Mutating a nanobody against a GrpB family protein

The target is a GrpB family protein from Lecanorineae: MEIWIYEYQASWPSDFEAIKSELAFDLALGQATYLTIEHVGSTAVPGLIGKNVIDILIVIPSADFHAGVLTRFKEALMCGEKQGGYYYLGNGGVQGRWSFKLHPCEPGLARVERHVYVAAEGSMPHRNYLALRDTLRVEPGLRDEYGAVKLEASVGEYDNVMQYATKKNGIVRKILRKAGWSEEEVDEKEAQAVKDWPRGLEI

The starting nanobody, numbered sequentially along its chain, is: QVQLVETGGGLVQPGGSLRLSCTASGFTFSSYAMTWYRQAPGKQRELVAVINYDGSRTNYTDSVRGRFTISRDNTKNMVYLQMNSLKPEDTAVYYCNVNKAGSWGQGTQVTVSS

In silico complex, binder last:
């Protein structure tokens, strides 16, 4: 099994800025409005190992998180079946999130891999992404601990997805508690992930 | 707080030209795409032009393509709309926007009439 974990790449901030500018143009052209476009995930944390995938969170007003606005985002981001645009993946296993991935490019057209998420302001995904990013940016010990769990997962050290999830939840709990989340808030976040799990997990 | 102030509108004869300006504040202007919209009496506000953060990409609605040019100056936090070969159907209130929720300026009136 190949290992796809990278040491932090100095290019990741500029990769994000380039993708953000592409998104901002396409959203404006498609008349889709948003509050912010955030660099999130491992590539947003200097010194953290991770997949070479730029994770992006588009934050929208909570009143806009419904099917009508989702259609507008689809129209703005999905450029057609043959183009290097996005396709919609539902929530991708996380409640309160719209997930978009880049269509496979035509041969000869290389684009930085990215995952684009949309979430309501103040929702669990929004708060979770920012709390993780912002805490890990200033907590090298937690950053390195999180990196170790990811590395262990990448080399196939876990017997099943539940064993990996338990280890990951342990470090994520530490990070969120450091960010000021209550035990109840962390419990709620963990419970939401489990709700989406049974359908996609047959290990 | 996002603030958008449009200027440069006026009365002009068909075939004439106008240059609209928009001063933007309350956000990191150089990081965002900017738009021009227009709204004619009794009609919905419609997209006119889009420009990306550094000005390297633009797009236009079909009815203005080739006649209108959007541009920006990131050192002054301004976006512009050069309108040439104006037609009576271009009569509208013109607005700039950043496509961030909840933010519109007063607009500037453009009237194309003999």
């Amino acid at each position: 099994m190949e290992i796809w974990i990278y040491e932090y790449q100095a290019s990741w901030p500029s990769d994000f800025e380039a993708i953000k500018s592409e998104l901002a143009f396409d959203l404006a052209l498609g008349q889709a409005t948003y509050l912010t476009i955030e660099h999130v995930g491992s590539t947003a944390v200097p010194g953290l190992i991770g997949k070479n995938v730029i994770d992006i969170l588009i934050v929208i007003p909570s009143a806009d998180f419904h099917a009508g606005v989702l259609t507008r985002f689809k129209e703005a981001l999905m450029c057609g079946e043959k183009q290097g645009g996005y396709y919609y993946l539902g929530n991708g296993g996380v409640q309160g999130r719209w997930s978009f991935k880049l269509h496979p490019c035509e041969p000869g057209l290389a684009r930085v891999e990215r995952h684009v998420y949309v979430a309501a302001e103040g929702s669990m995904p929004h708060r979770n992404y920012l709390a993780l990013r912002d805490t890990l940016r200033v907590e090298p010990g937690l950053r390195d601990e999180y990196g170790a769990v990811k590395l262990e997962a990448s080399v196939g050290e876990y017997d099943n997805v539940m064993q990996y999830a338990t280890k990951k939840n342990g470090i994520v709990r530490k990070i969120l508690r450091k960010a000021g989340w209550s035990e109840e808030e962390v419990d709620e976040k963990e419970a939401q992930a489990v709700k989406d799990w049974p359908r996609g997990l047959e290990i | 707080q996002v603030q958008l102030v449009e200027t440069g509108g006026g009365l002009v004869q068909p075939g004439g030209s106008l240059r609209l300006s928009c001063t933007a504040s309350g956000f990191t202007f150089s990081s965002y795409a900017m738009t021009w919209y227009r709204q004619a009496p009794g009609k919905q506000r419609e997209l006119v032009a889009v420009i990306n953060y550094d000005g390297s990409r633009t797009n236009y609605t079909d009815s203005v393509r080739g006649r209108f040019t959007i541009s920006r100056d990131n050192t002054k936090n301004m976006v512009y709309l050069q309108m040439n070969s104006l037609k009576p159907e271009d009569t509208a209130v013109y607005y700039c926007n950043v496509n961030k929720a909840g933010s519109w300026g007063q607009g500037t009136q453009v009237t194309v009439s003999s």

All structures and outcomes here come from modelling, so each statement about binding is a prediction and not a measurement.

What does V to Y at position 98, in the nanobody's CDR3, do?

Result: The mutant ranks worse, and the starting sequence remains the template, the design on which the next mutation is made. Tyrosine is much bulkier than valine, but neither version can be placed reliably on the target, so contacts cannot explain the drop.

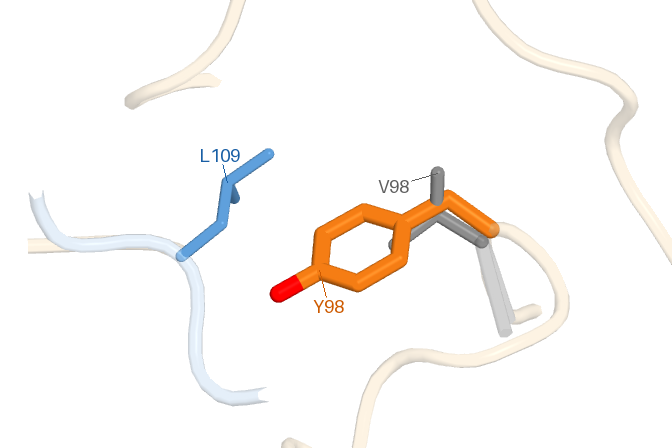
V to Y at position 98 near target L109, with the old binder laid onto the new pose, the old side chain gray, the new one orange and the target blue. These views use one predicted model apiece and draw its polar contacts as dashes; only those that persist from model to model count as bonds in the text.

How does Y to F at position 32, in CDR1, fare together with Y to Q at position 53, in CDR2?

Result: The pair is predicted to be harmless but no help, and it is not kept. One mutation removes a hydroxyl and the other trades a ring for a flexible amide. How the nanobody sits on the target is uncertain both before and after.

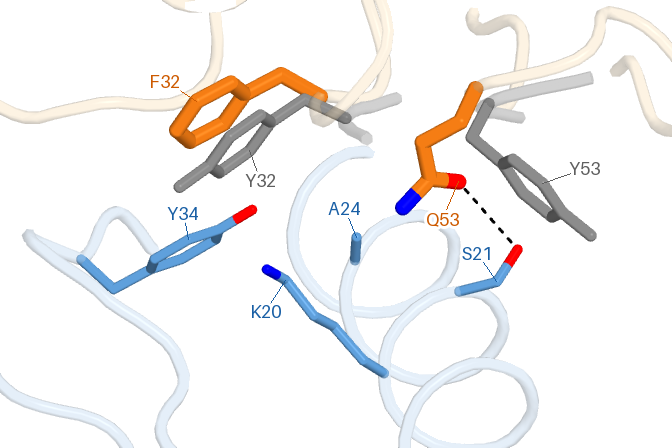
Y to F at position 32 and Y to Q at position 53, with target K20, S21, A24 and Y34.

What about T to M at position 35, in CDR1?

Result: This mutation is computed to be unfavorable, so the nanobody keeps T35. A short polar side chain becomes a long hydrophobic one, but without a dependable model of either complex the cause remains open.

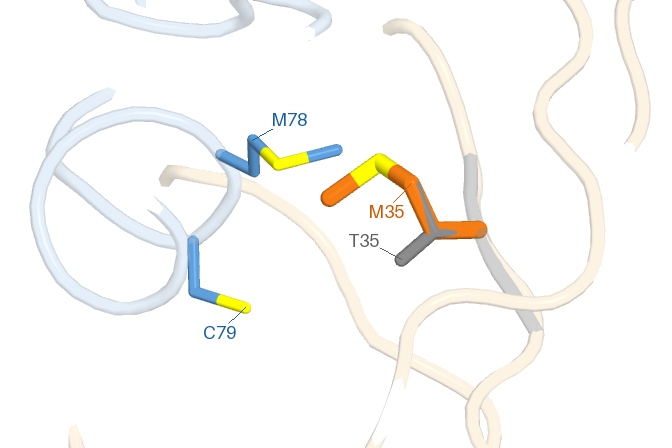
T to M at position 35, with target M78 and C79 and the old binder superimposed on the new pose.

What happens in CDR2 with N to K at position 52 and T to S at position 58?

Result: Together they are expected to hurt, and both are dropped. The mutant gains a positive charge and loses a methyl group, yet still finds no well-defined place on the target. Neither mutation can be blamed individually.

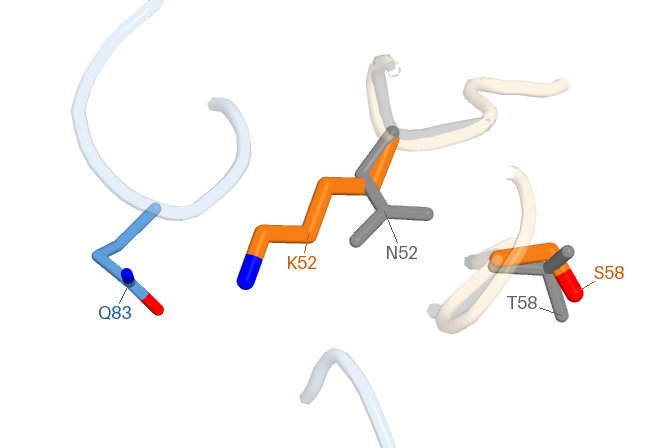
N to K at position 52 and T to S at position 58, with target Q83 and the old binder overlaid on the new pose.

How does T to K at position 58 compare with the template?

Result: It ranks about the same, and the template stands. A long, positively charged side chain here leaves the binding arrangement as unsettled as it is with threonine.

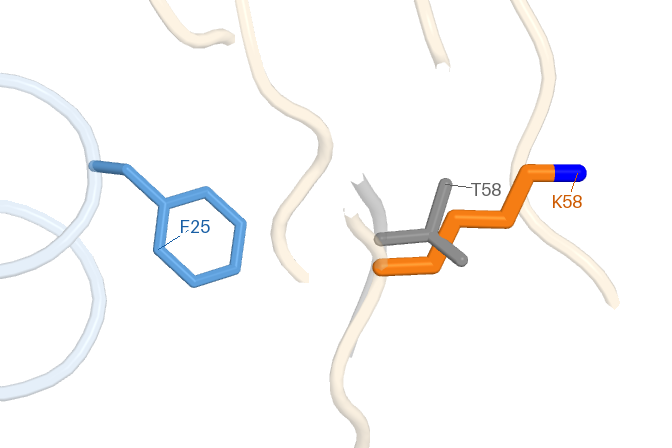
T to K at position 58, shown with target F25.

And T to Y at position 58?

Result: The modelled interaction gets weaker, so T58 stays in the nanobody. The aromatic ring appears less well tolerated than lysine, though there are no trustworthy contacts to show why.

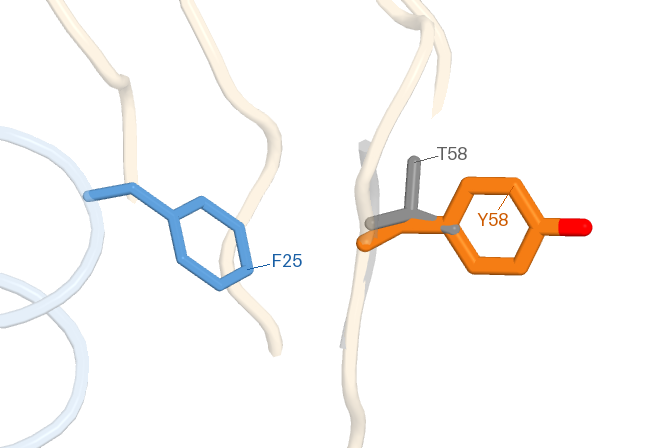
T to Y at position 58, shown with target F25.

What comes of combining N to H at position 59, in CDR2, with A to P at position 101, in CDR3?

Result: The modelled interaction gets far stronger, and this mutant becomes the template. The nanobody now takes up a well-defined position, with its H59 against target L29 and its P101 resting on target T33, L35 and P61. Histidine offers a flat ring for a leucine to lie against, while proline supplies a compact nonpolar surface and restricts the backbone, which may steady CDR3. Either or both could account for the gain, since they arrive together.

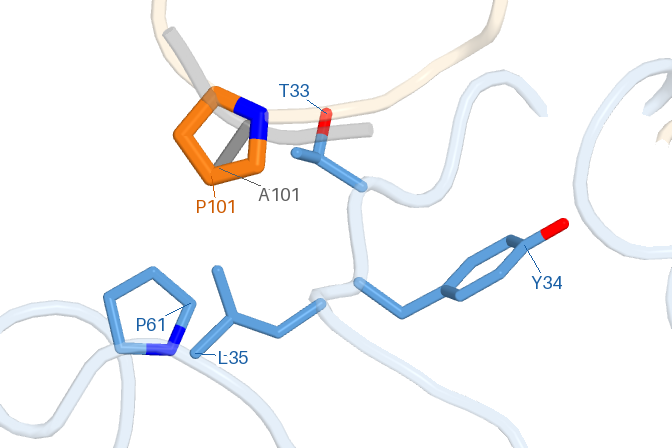
A to P at position 101, with target T33, Y34, L35 and P61.

What is the effect of N to F at position 99, in CDR3?

Result: It is predicted to be very harmful and is discarded. In the template, nanobody N99 lies against target A28, and its backbone hydrogen-bonds to the backbone of target Y34. With phenylalanine, the complex can no longer be modelled with confidence. A large ring probably does not fit where the two chains come so close, and it lacks the amide's ability to form hydrogen bonds.

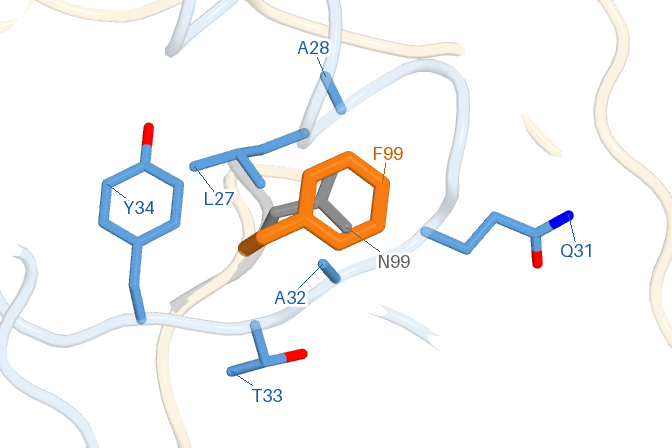
N to F at position 99, with the mutant laid onto the earlier pose beside target L27, A28, Q31, A32, T33 and Y34.

How does the nanobody respond to Y to L at position 53?

Result: The mutation is expected to help, and L53 joins the template. Both tyrosine and leucine sit against target S21, so the contacts do not explain the gain. The smaller aliphatic side chain may simply fit this part of the target helix more comfortably.

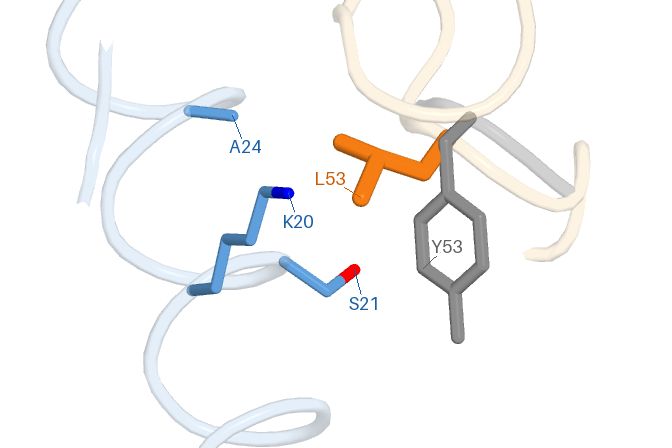
Y to L at position 53, with target K20, S21 and A24.

What does G to N at position 102, in CDR3, change?

Result: The ranking is essentially unchanged, and glycine stays. Neither residue keeps up a contact with the target, which may be why adding a side chain makes so little difference.

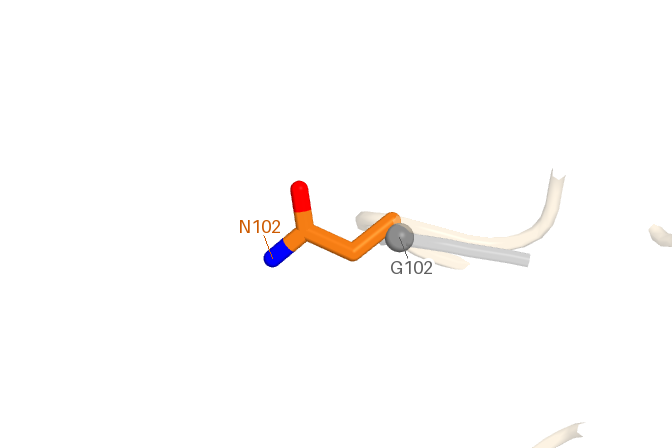
G to N at position 102, with no target residue near enough to draw.

What follows from Y to E at position 32?

Result: This mutant ranks better and takes over as the template. Nanobody Y32 leans on target Y34 and hydrogen-bonds to the backbone of target L35. E32 gives up those contacts for a hydrogen bond to target Y34, and the backbone bond between nanobody N99 and target Y34 also disappears. A carboxylate is a good partner for a tyrosine hydroxyl, which may offset the losses, although the contacts alone do not make the gain obvious.

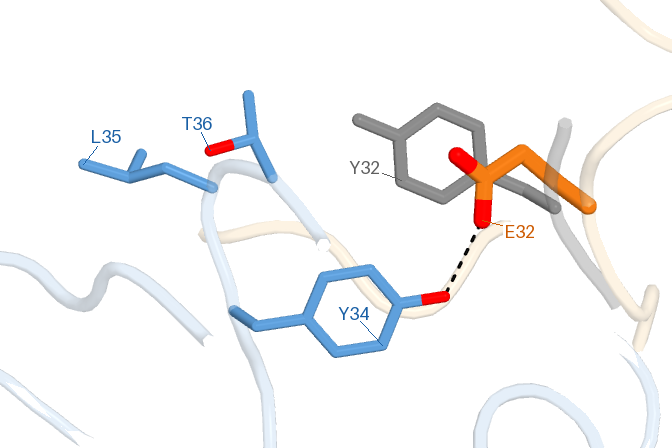
Y to E at position 32, with target Y34, L35 and T36.

How do N to Y at position 99 and K to D at position 100 perform together?

Result: The pair is computed to be strongly unfavorable, and the template is retained. There, nanobody N99 hydrogen-bonds to the backbone of target L27 and A32 while nestling against A28, T33 and Y34, and nanobody K100 bonds to the backbone of target L35. The mutant has no reliable placement at all. The earlier result with phenylalanine makes the ring at position 99 a likely cause, but the charge reversal next to it may also contribute.

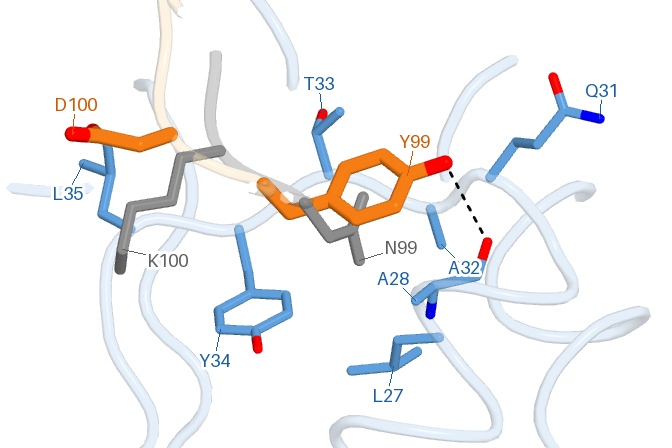
N to Y at position 99 and K to D at position 100, with target L27, A28 and Q31 through L35.

What about P to F at position 101?

Result: The modelled interaction weakens, so proline is kept. Like proline, nanobody F101 touches target L35 and P61, and it adds a hydrogen bond between its backbone and that of target Y34. Nearby, nanobody N99 switches from packing against target T33 to hydrogen-bonding with it. These new bonds do not bring a better ranking, perhaps because proline's compact shape or its hold on the loop matters more.

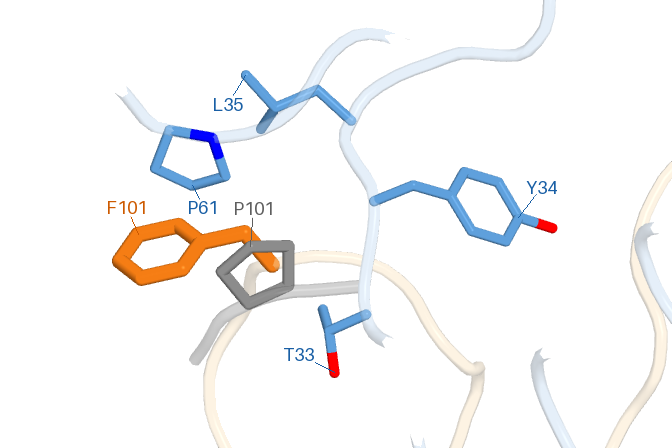
P to F at position 101, with target T33, Y34, L35 and P61.

How does G to N at position 102 fare now that the template carries E32?

Result: Again it is predicted to be harmless, with no gain, and it is left out. Position 102 still makes no lasting contact with the target as either glycine or asparagine.

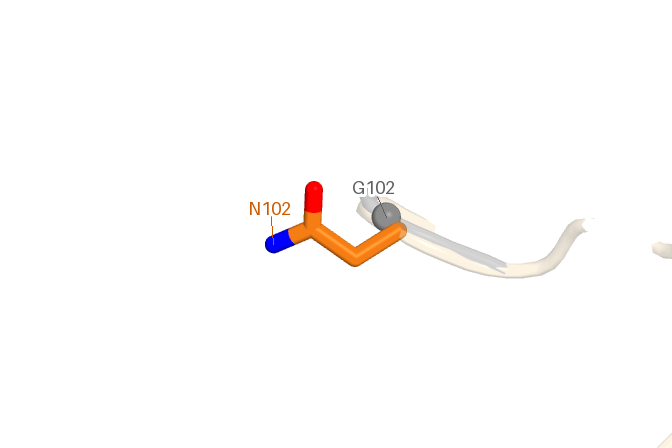
G to N at position 102 in the E32 template, with no target residue within drawing range.

What does S to T at position 31, in CDR1, do?

Result: The mutant ranks level with the template, which keeps its serine. Either side chain only grazes target K20, so the extra methyl group seems to have little to act on. The backbone hydrogen bond between nanobody N99 and target Y34 returns, without a noticeable predicted benefit.

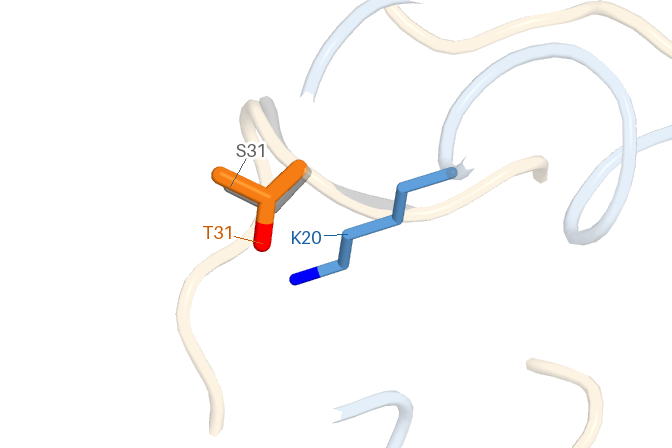
S to T at position 31, shown with target K20.

What happens when E to F at position 32 is paired with K to Y at position 100?

Result: The combination is predicted to be helpful, and both mutations enter the template. Nanobody F32 lies against target Y34, where glutamate makes a hydrogen bond, and nanobody Y100 packs against target L35, where lysine bonds to the backbone. Aromatic rings plausibly suit these tyrosine and leucine surfaces. Elsewhere, nanobody S31 gains hydrogen bonds to target K20 and, through its own backbone, to target Y34, while nanobody N52 gains one to the backbone of target S21. Packing is lost between nanobody L47 and target L29, and between nanobody N99 and target T33.

The gain cannot be assigned to either mutation alone. The earlier mutant containing F32 does not settle the matter, since it carries a different second mutation and has no defined position on the target.

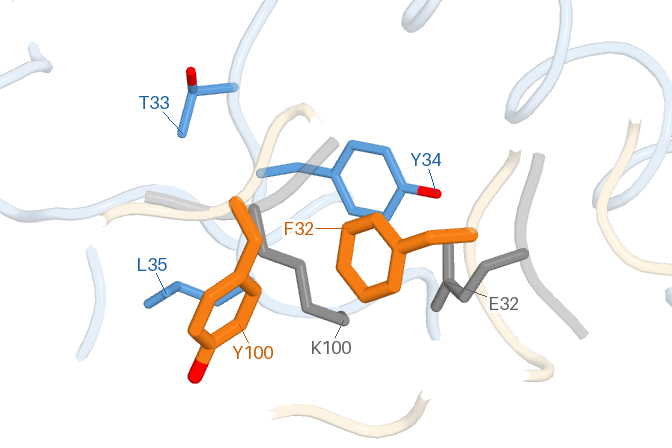
E to F at position 32 and K to Y at position 100, with target T33, Y34 and L35.

The best design overall carries F32, L53, H59, Y100 and P101. It ranks far better than the starting nanobody, and its interface is predicted with confidence. Its sequence is: QVQLVETGGGLVQPGGSLRLSCTASGFTFSSFAMTWYRQAPGKQRELVAVINLDGSRTHYTDSVRGRFTISRDNTKNMVYLQMNSLKPEDTAVYYCNVNYPGSWGQGTQVTVSS

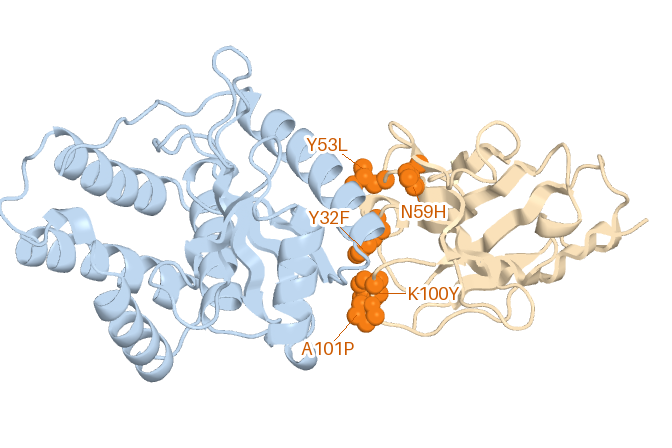
The whole final complex, with the target pale blue, the nanobody pale orange and the side chains that differ from the start as orange spheres.

What, then, does this target want from a binder?

The predictions favor a nanobody that covers both the target's helical stretch from K20 to L29 and the following loop as far as strand residue L35. CDR2 takes the helix, largely through packing. Nanobody V50 and H59 meet target F25 and L29, and nanobody R57 also lies against F25. Nanobody L53, preferred over tyrosine, covers target K20, S21 and A24, while the small polar N52 beside it hydrogen-bonds to target S21 and the backbone of F25.

Along the loop and strand, the predictions favor a small amide with rings around it. Nanobody N99 bonds to the target backbone at L27, A32 and Y34, and proline at position 101 fits against target T33, L35 and P61. Aromatic residues at positions 32 and 100 are favored as a pair, facing target Y34 and L35, although glutamate outranks tyrosine at position 32 when position 100 is lysine. Nanobody S31 adds polar links to target K20 and Y34.

Above all, the predictions argue against a bulky aromatic at position 99, and they also disfavor phenylalanine in place of P101. Threonine at position 31 and asparagine at position 102 bring no computed gain. Tyrosine at position 58 or 98, methionine at position 35 and the pairing of K52 with S58 all rank worse in the starting nanobody, but its uncertain placement makes those warnings harder to carry over to this interface.